The target is a DUF86 domain-containing protein from Thermodesulfobacteriota. The site considered here is a mostly helical surface in the latter half of its chain, where aromatic and aliphatic side chains mix with charged ones.

Target sequence: MIDVCKHIVSRLNLREPNSYADCFEILGEKRIVSEENLEKYKNMVKFRNLLIHIYDTVSDKIVYQVYKERLKDFEIFIKEIKNYFKI

The starting design is a helical minibinder of 90 residues: PSEEERELIRRRTREITSYLLYVMSSDVSDEEATEKIKEFFREIYKELGSEGLREVIIRVMGIMAPYFGGDEEAFEAGAMSLMLLSKEVQ

Predicted structure:
């Protein structure tokens, strides 16, 4: 989603965004997206940014350990979420 | 799990979900939100152990799934982020 926004801004030669949320603000300014959908996109970007920050916060030791074990534990975890919510 | 434990899992799930919805529509920084989520995870781990914390995270991700807009890769990355954070606080 953010890559699509940056592509559009670049292709239309619009002002350079100074954040992911600002990128969607530019699309709203140019009326490429509706104001209602703009707020939803900004909220989704904010949530995605938080999850990226959380990932970056975790120590490399833990990431490496989970990566070594990940083929089973992570796949089981995702499967459990999808089964519980039928997604 | 006992009925008391099930109620606590439901309560903690609502607390984290409500906090995330608040963060999404507020000026709370990623750093502040991360520290608050770590605090929630530590408390849940003390109350319910690793299995209870895992159950809460599963429920939170299911409730927050619509906010990924059908992007399964983003959903799985988000689930990985929370799983990693839960192991970090244990």

Nothing here has been measured: every structure and every effect on binding is a prediction. Each round mutates the current lead, and its mutations carry forward only if they improve on it. The first lead is the starting design, which has no reliable modelled position on the target, so its residues have no contacts to report.

Round 1. How would mutating the binder's Phe68 to Tyr in helix 3, with Leu84 to Tyr and Glu88 to Phe in helix 4, change the interaction with the target?

Result: It is predicted to weaken it. The added aromatic bulk produces no settled binding position, so contacts cannot explain the loss.

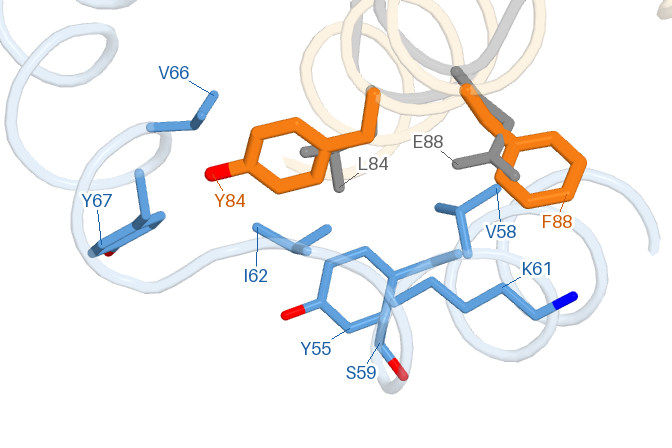
Leu84 to Tyr and Glu88 to Phe, with old side chains gray, new ones orange and target residues, including Tyr55, Val58 and Val66, blue. These views use one predicted model apiece and draw its polar contacts as dashes; only those that persist from model to model count as bonds in the text.

Round 2. Does mutating Thr34 to Asp in helix 2, Met64 to Phe in helix 3 and Glu88 to Val in helix 4 hurt binding?

Result: Yes, it hurts predicted binding. Asp and Val are both mediocre helix formers, which may contribute, but there is no dependable complex to inspect.

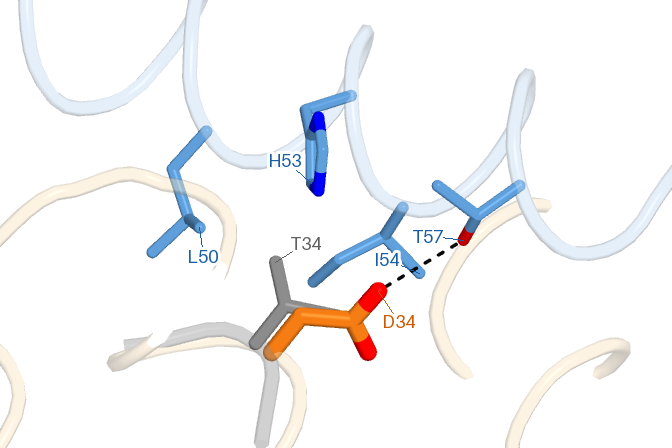
Thr34 to Asp, shown with the target's Leu50, His53, Ile54 and Thr57.

Round 3. Is binding lower or higher after Lys38 to Arg in helix 2 and Glu88 to Thr in helix 4?

Result: Neither; it is computed to be essentially the same. One mutation preserves a positive charge, the other removes a negative one, and the binder's placement stays uncertain.

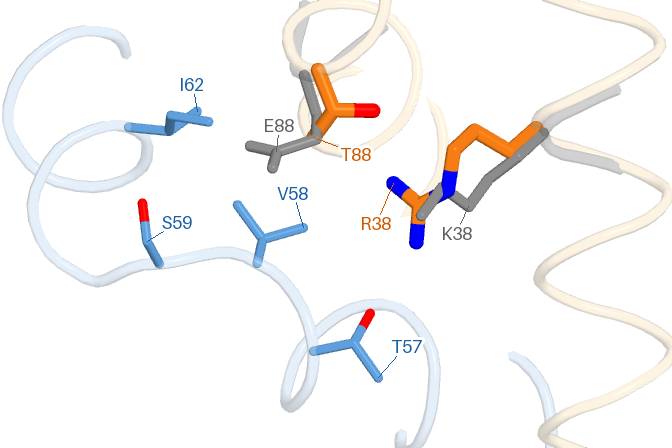
Glu88 to Thr and Lys38 to Arg, with the target's Thr57, Val58, Ser59 and Ile62.

Round 4. Would a variant with Lys38 to Arg in helix 2, Arg54 to Gln in helix 3 and Ser81 to Tyr in helix 4 be preferred over the current lead?

Result: No, the current lead is expected to bind better. No trustworthy interface emerges. Since Arg38 was part of a neutral round, suspicion falls more on the lost charge at 54 or the bulk at 81.

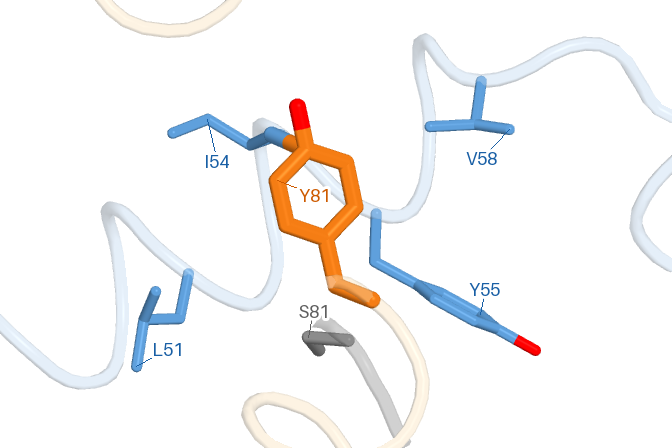
Ser81 to Tyr, shown with the target's Leu51, Ile54, Tyr55 and Val58.

Round 5. Does pairing Met83 to Gln with Leu84 to Phe, neighbours in helix 4, favour binding or disfavour it?

Result: It disfavours it in the prediction. One hydrophobic side chain turns polar and the next grows, but with the docking unresolved, neither can be singled out.

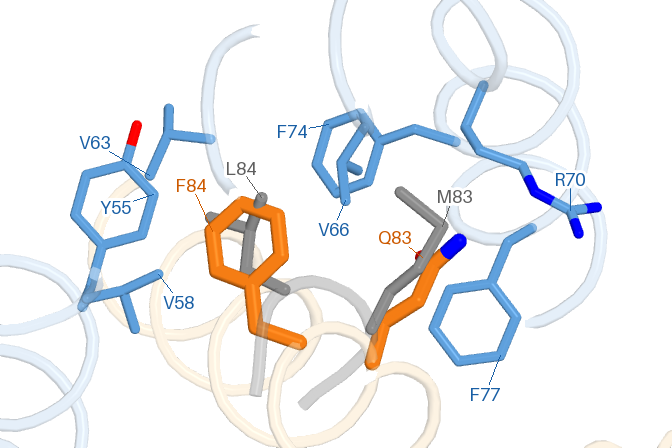
Leu84 to Phe and Met83 to Gln, with target residues including Tyr55, Val66, Phe74 and Phe77.

Round 6. How would Ser26 to Tyr, in the loop after helix 1, and Gly78 to Lys, in helix 4, change the interaction?

Result: They would weaken the modelled interaction. Two small residues become large ones, though no reliable complex shows whether crowding is the cause.

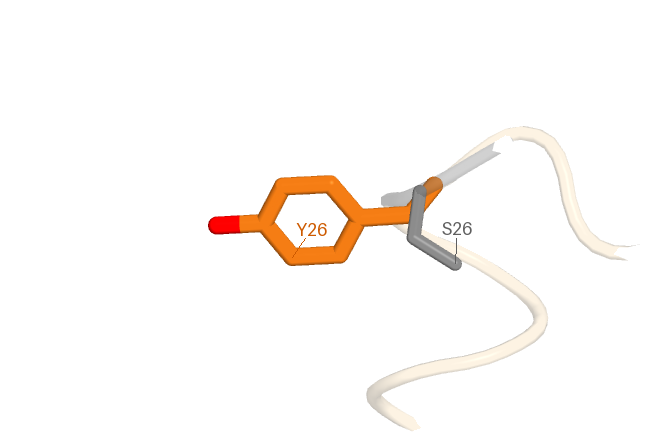
Ser26 to Tyr, with the old binder overlaid on the new pose and no target residue near enough to draw.

Round 7. Do Glu31 to Lys in helix 2 and Leu85 to Glu in helix 4 hurt binding?

Result: Yes, predicted binding suffers. The pair reverses one charge and puts another in place of a hydrophobic side chain. The binder still finds no definite seat, leaving the reason open.

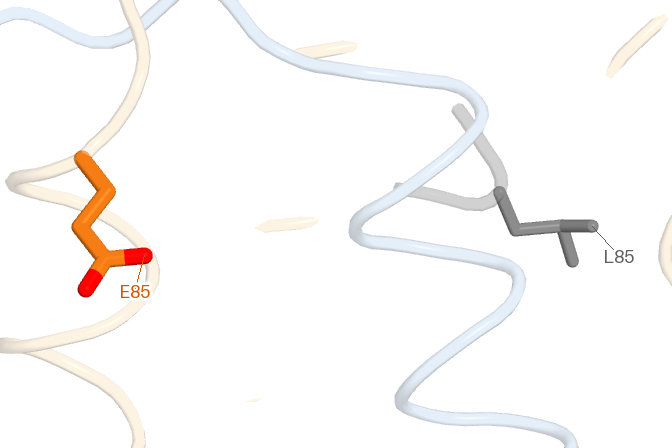
Leu85 to Glu, with the old binder superimposed on the new pose and no target residue close enough to show.

Round 8. Is binding lower or higher after Ser26 to Asp in the loop, Asp30 to Glu in helix 2 and Glu72 to Asp in helix 4?

Result: Neither; the prediction is about the same. Two of the mutations merely alter the length of an acidic side chain, and no firm interface appears.

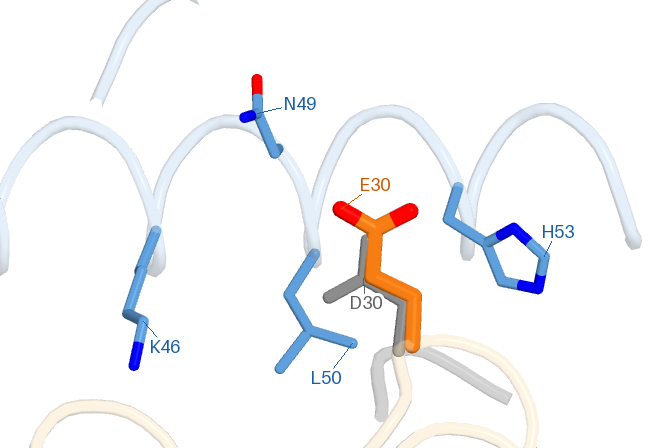
Asp30 to Glu, shown with the target's Lys46, Asn49, Leu50 and His53.

Round 9. Would the variant with Ile37 to Val in helix 2 and Glu76 to Tyr in helix 4 be preferred for engaging the target?

Result: No; neither design is predicted to bind better. Trimming one side chain and making another aromatic leaves the binder's position undetermined.

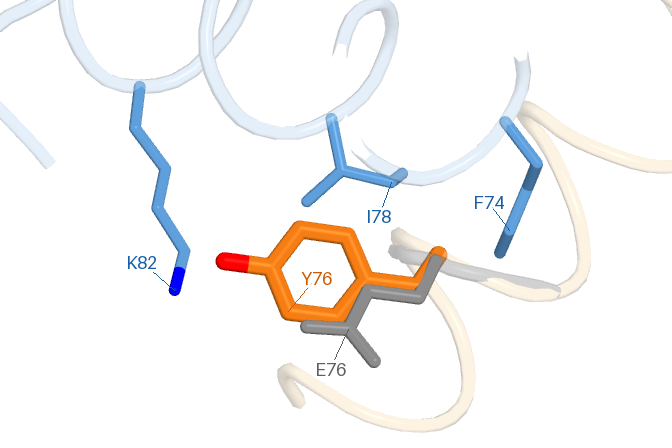
Glu76 to Tyr, shown with the target's Phe74, Ile78 and Lys82.

Round 10. Does Thr34 to Ser in helix 2, together with Met64 to Phe and Phe68 to Asn in helix 3, favour binding or disfavour it?

Result: It is computed to disfavour it, and the current lead is still the starting design. Both variants that alter Thr34 and introduce Phe64 fare worse, but neither offers credible contacts to explain why.

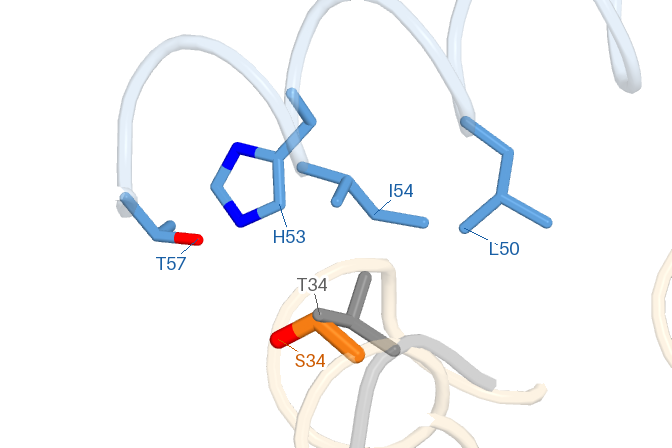
Thr34 to Ser, shown with the target's Leu50, His53, Ile54 and Thr57.

Round 11. How would Asp30 to Gln in helix 2, Gly62 to Ala in helix 3 and Met83 to Tyr in helix 4 change the interaction?

Result: They are predicted to strengthen it greatly, and this variant becomes the current lead, now with a well-defined interface. Gln30 rests against the target's His53, and Ala62 against its Tyr84 and Phe85. The binder's Tyr83 lies among the target's Val66, Phe74 and Phe77, and both touches and hydrogen-bonds to its Asp73.

Tyrosine plausibly suits this patch because its ring covers hydrophobic surface while its hydroxyl can serve an acid at the edge. Alanine adds a methyl group for packing and generally steadies a helix better than glycine. The three mutations arrive together, so none earns the credit alone.

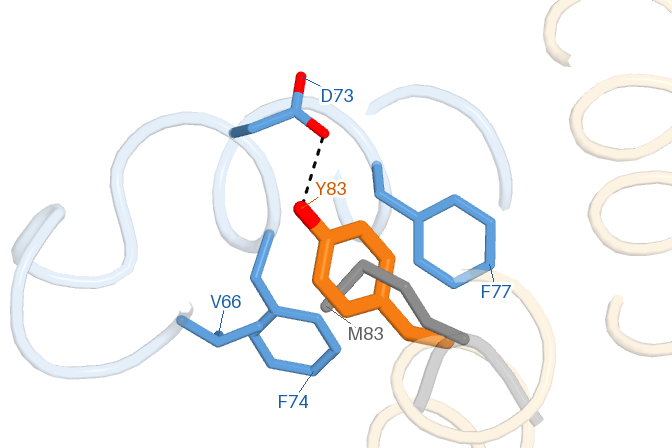
Met83 to Tyr, shown with the target's Val66, Asp73, Phe74 and Phe77.

Round 12. In helix 4, Ser81 hydrogen-bonds to the backbone of the target's Leu51 and touches its Leu51, Ile54 and Tyr55. Leu84 nestles among the target's Tyr55, Val58, Val63 and Val66. Do Ser81 to Gly and Leu84 to Tyr hurt binding?

Result: Yes, they hurt predicted binding badly, and the defined interface is lost. Glycine has no hydroxyl to offer and loosens helices, while tyrosine may be too large for the space leucine fills. That reading fits the setbacks with aromatics at 84 in rounds 1 and 5, though those also involved other mutations.

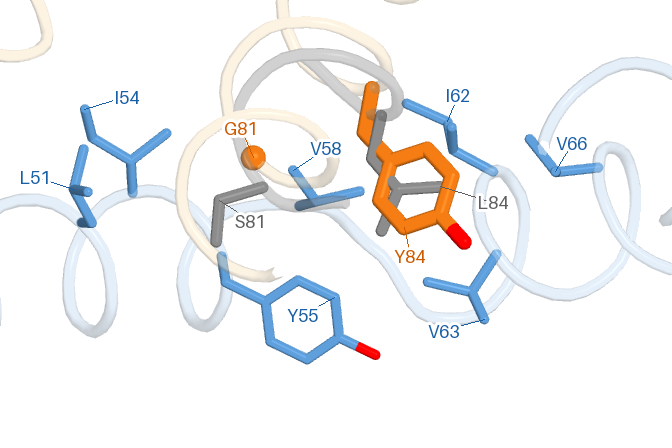
Leu84 to Tyr and Ser81 to Gly, with target residues including Leu51, Ile54, Tyr55 and Val66.

Round 13. Gln30 in helix 2 touches the target's His53, and Glu76 in helix 4 forms a salt bridge with the target's Lys82. Is binding lower or higher after Gln30 to Asn and Glu76 to Arg?

Result: Much higher, by prediction, and both mutations join the current lead. Asn30 keeps the contact with the target's His53 and adds its Leu50, while Arg76 pairs with its Glu75. The backbone of the binder's Val28 gains a hydrogen bond to the target's Lys46. The binder's Ile58 leaves the target's Tyr84, and its Lys87 loses a salt bridge to the target's Asp73.

The shorter amide may let the loop and helix 2 settle closer. The charge reversal is probably accommodated because the target offers both a base and an acid nearby. Which mutation matters more is unresolved.

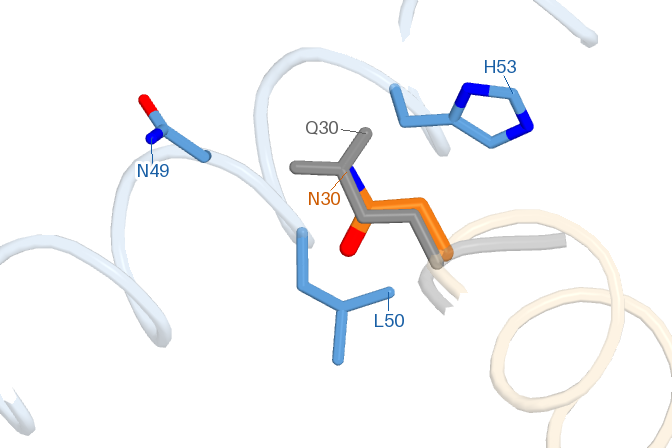
Gln30 to Asn, shown with the target's Asn49, Leu50 and His53.

Round 14. Asn30 lies against the target's Leu50 and His53. Tyr83 contacts the target's Val66, Arg70, Asp73, Phe74 and Phe77, with a hydrogen bond to Asp73. Would a variant with Asn30 to Asp and Tyr83 to Met be preferred?

Result: No, the current lead is expected to bind better. Asp30 keeps the same neighbours, but Met83 loses the target's Arg70 and Asp73, along with the hydrogen bond. Small packing gains by the binder's Arg76, Ala79 and Leu84 do not compensate. Losing tyrosine's polar reach is a likely cause, although a charge beside the target's Leu50 could also be costly.

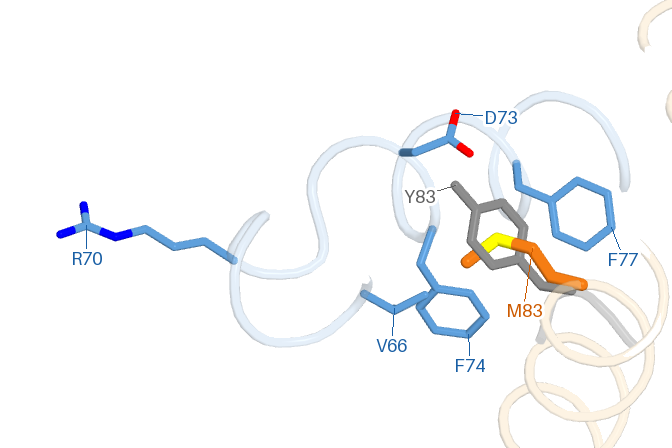
Tyr83 to Met, shown with the target's Val66, Arg70, Asp73, Phe74 and Phe77.

Round 15. Met24 in helix 1 touches the target's Asn43 and Phe47. In helix 4, Phe75 covers the target's Ile78, Ile81 and Lys82, and Tyr83 sits as before. Does combining Met24 to Phe, Phe75 to Tyr and Tyr83 to His favour binding or disfavour it?

Result: It strongly disfavours modelled binding. Phe24 keeps its neighbours and gains a backbone hydrogen bond to the target's Lys46, while the binder's Val28 loses its own. Tyr75 retains only the target's Ile81. His83 still hydrogen-bonds to the target's Asp73 but no longer reaches its Val66 or Arg70.

The binder's Arg54 and Lys87 also gain polar links to that aspartate. The loss despite these additions suggests that polar bonds cannot replace the packing given up at 75 and 83.

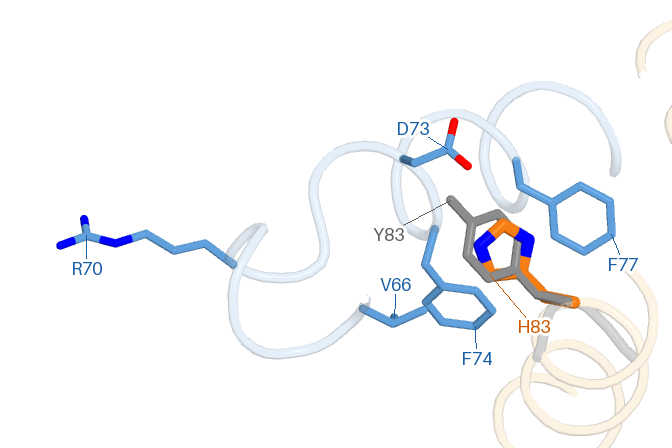
Tyr83 to His, shown with the target's Val66, Arg70, Asp73, Phe74 and Phe77.

Round 16. Met80 in helix 4 reaches the target's Tyr55, Val66, Tyr67 and Phe74, one turn from Tyr83 and its bond to the target's Asp73. How would Met80 to Leu and Tyr83 to Met change the interaction?

Result: They would weaken it, according to the prediction. Leu80 keeps only the target's Tyr55 and Phe74. Met83 touches the target's Asp73, Phe74 and Phe77 but makes no hydrogen bond. The binder's Arg76 and Ala79 again gain some packing, yet both mutated positions lose the target's Val66. Branched leucine probably lacks methionine's reach, though the missing tyrosine could account for the decline by itself.

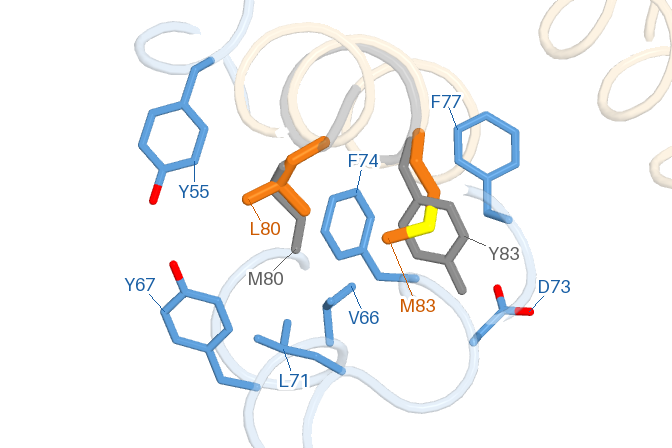
Tyr83 to Met and Met80 to Leu, with target residues including Tyr55, Val66, Tyr67 and Phe74.

Round 17. Glu31 in helix 2 leans on the target's His53, and Gly78 in helix 4 only grazes the target's Leu51. Do Glu31 to Arg and Gly78 to Pro hurt binding?

Result: Yes, predicted binding falls sharply. Arg31 all but loses the target's His53, while Pro78 presses against its Leu51. The binder's Ile58 regains the target's Tyr84, and its Glu72 meets the target's Ile78 but comes near the like-charged Glu75. Proline cannot donate a backbone hydrogen bond and may distort this central binding helix. Alternatively, a positive charge at 31 may be unwelcome, or 78 may need to stay small; round 7 fits the first idea and round 6 the second.

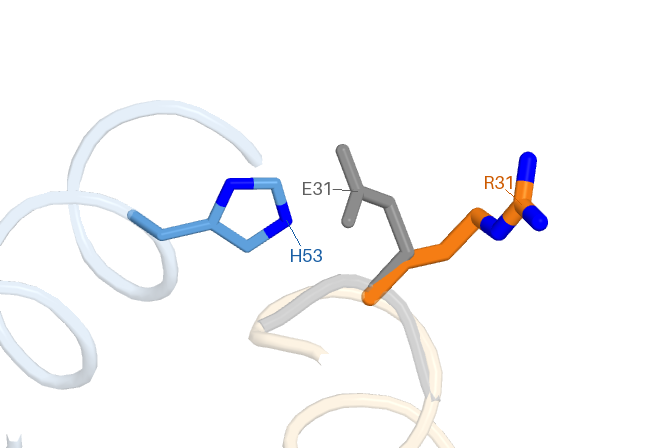
Glu31 to Arg, shown with the target's His53.

The best design overall comes from round 13 and is predicted to bind far better than the start. It carries Asp30 to Asn, Gly62 to Ala, Glu76 to Arg and Met83 to Tyr.

Final sequence: PSEEERELIRRRTREITSYLLYVMSSDVSNEEATEKIKEFFREIYKELGSEGLREVIIRVMAIMAPYFGGDEEAFRAGAMSLYLLSKEVQ

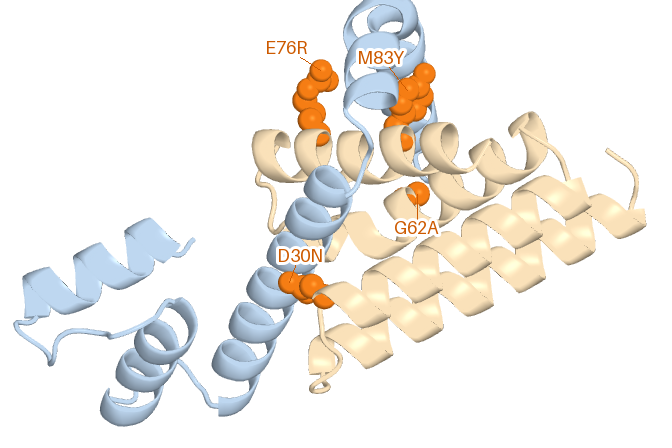
The final complex, with the target pale blue, the binder pale orange and side chains that differ from the start as orange spheres.

What does this target want from a binder? The predictions favour a broad hydrophobic face with polar partners at its edges, centred on helix 4. There the binder's Tyr83 combines a large ring with a hydrogen bond to the target's Asp73. Beside it, the favoured side chains are a long, flexible Met80, a small hydroxyl-bearing Ser81 for the backbone of the target's Leu51, an aliphatic Leu84, and Phe75 over the target's Ile78 and Ile81.

The binder's helix 3 extends this face, with Ala62 against the target's Tyr84 and Phe85, and Met64, Tyr67 and Phe68 around the target's Phe47. At the rim, the models favour a short, neutral amide at binder position 30. They also pair the binder's Arg76, Glu72 and Arg54 with the target's Glu75, Lys82 and Asp73/Glu80, respectively.

The predictions discourage replacing the binder's Tyr83, putting aromatics at 84, using glycine or tyrosine at 81, placing proline or lysine at 78, and making 31 positive. Every round changes several residues at once, so these preferences are inferences from combinations.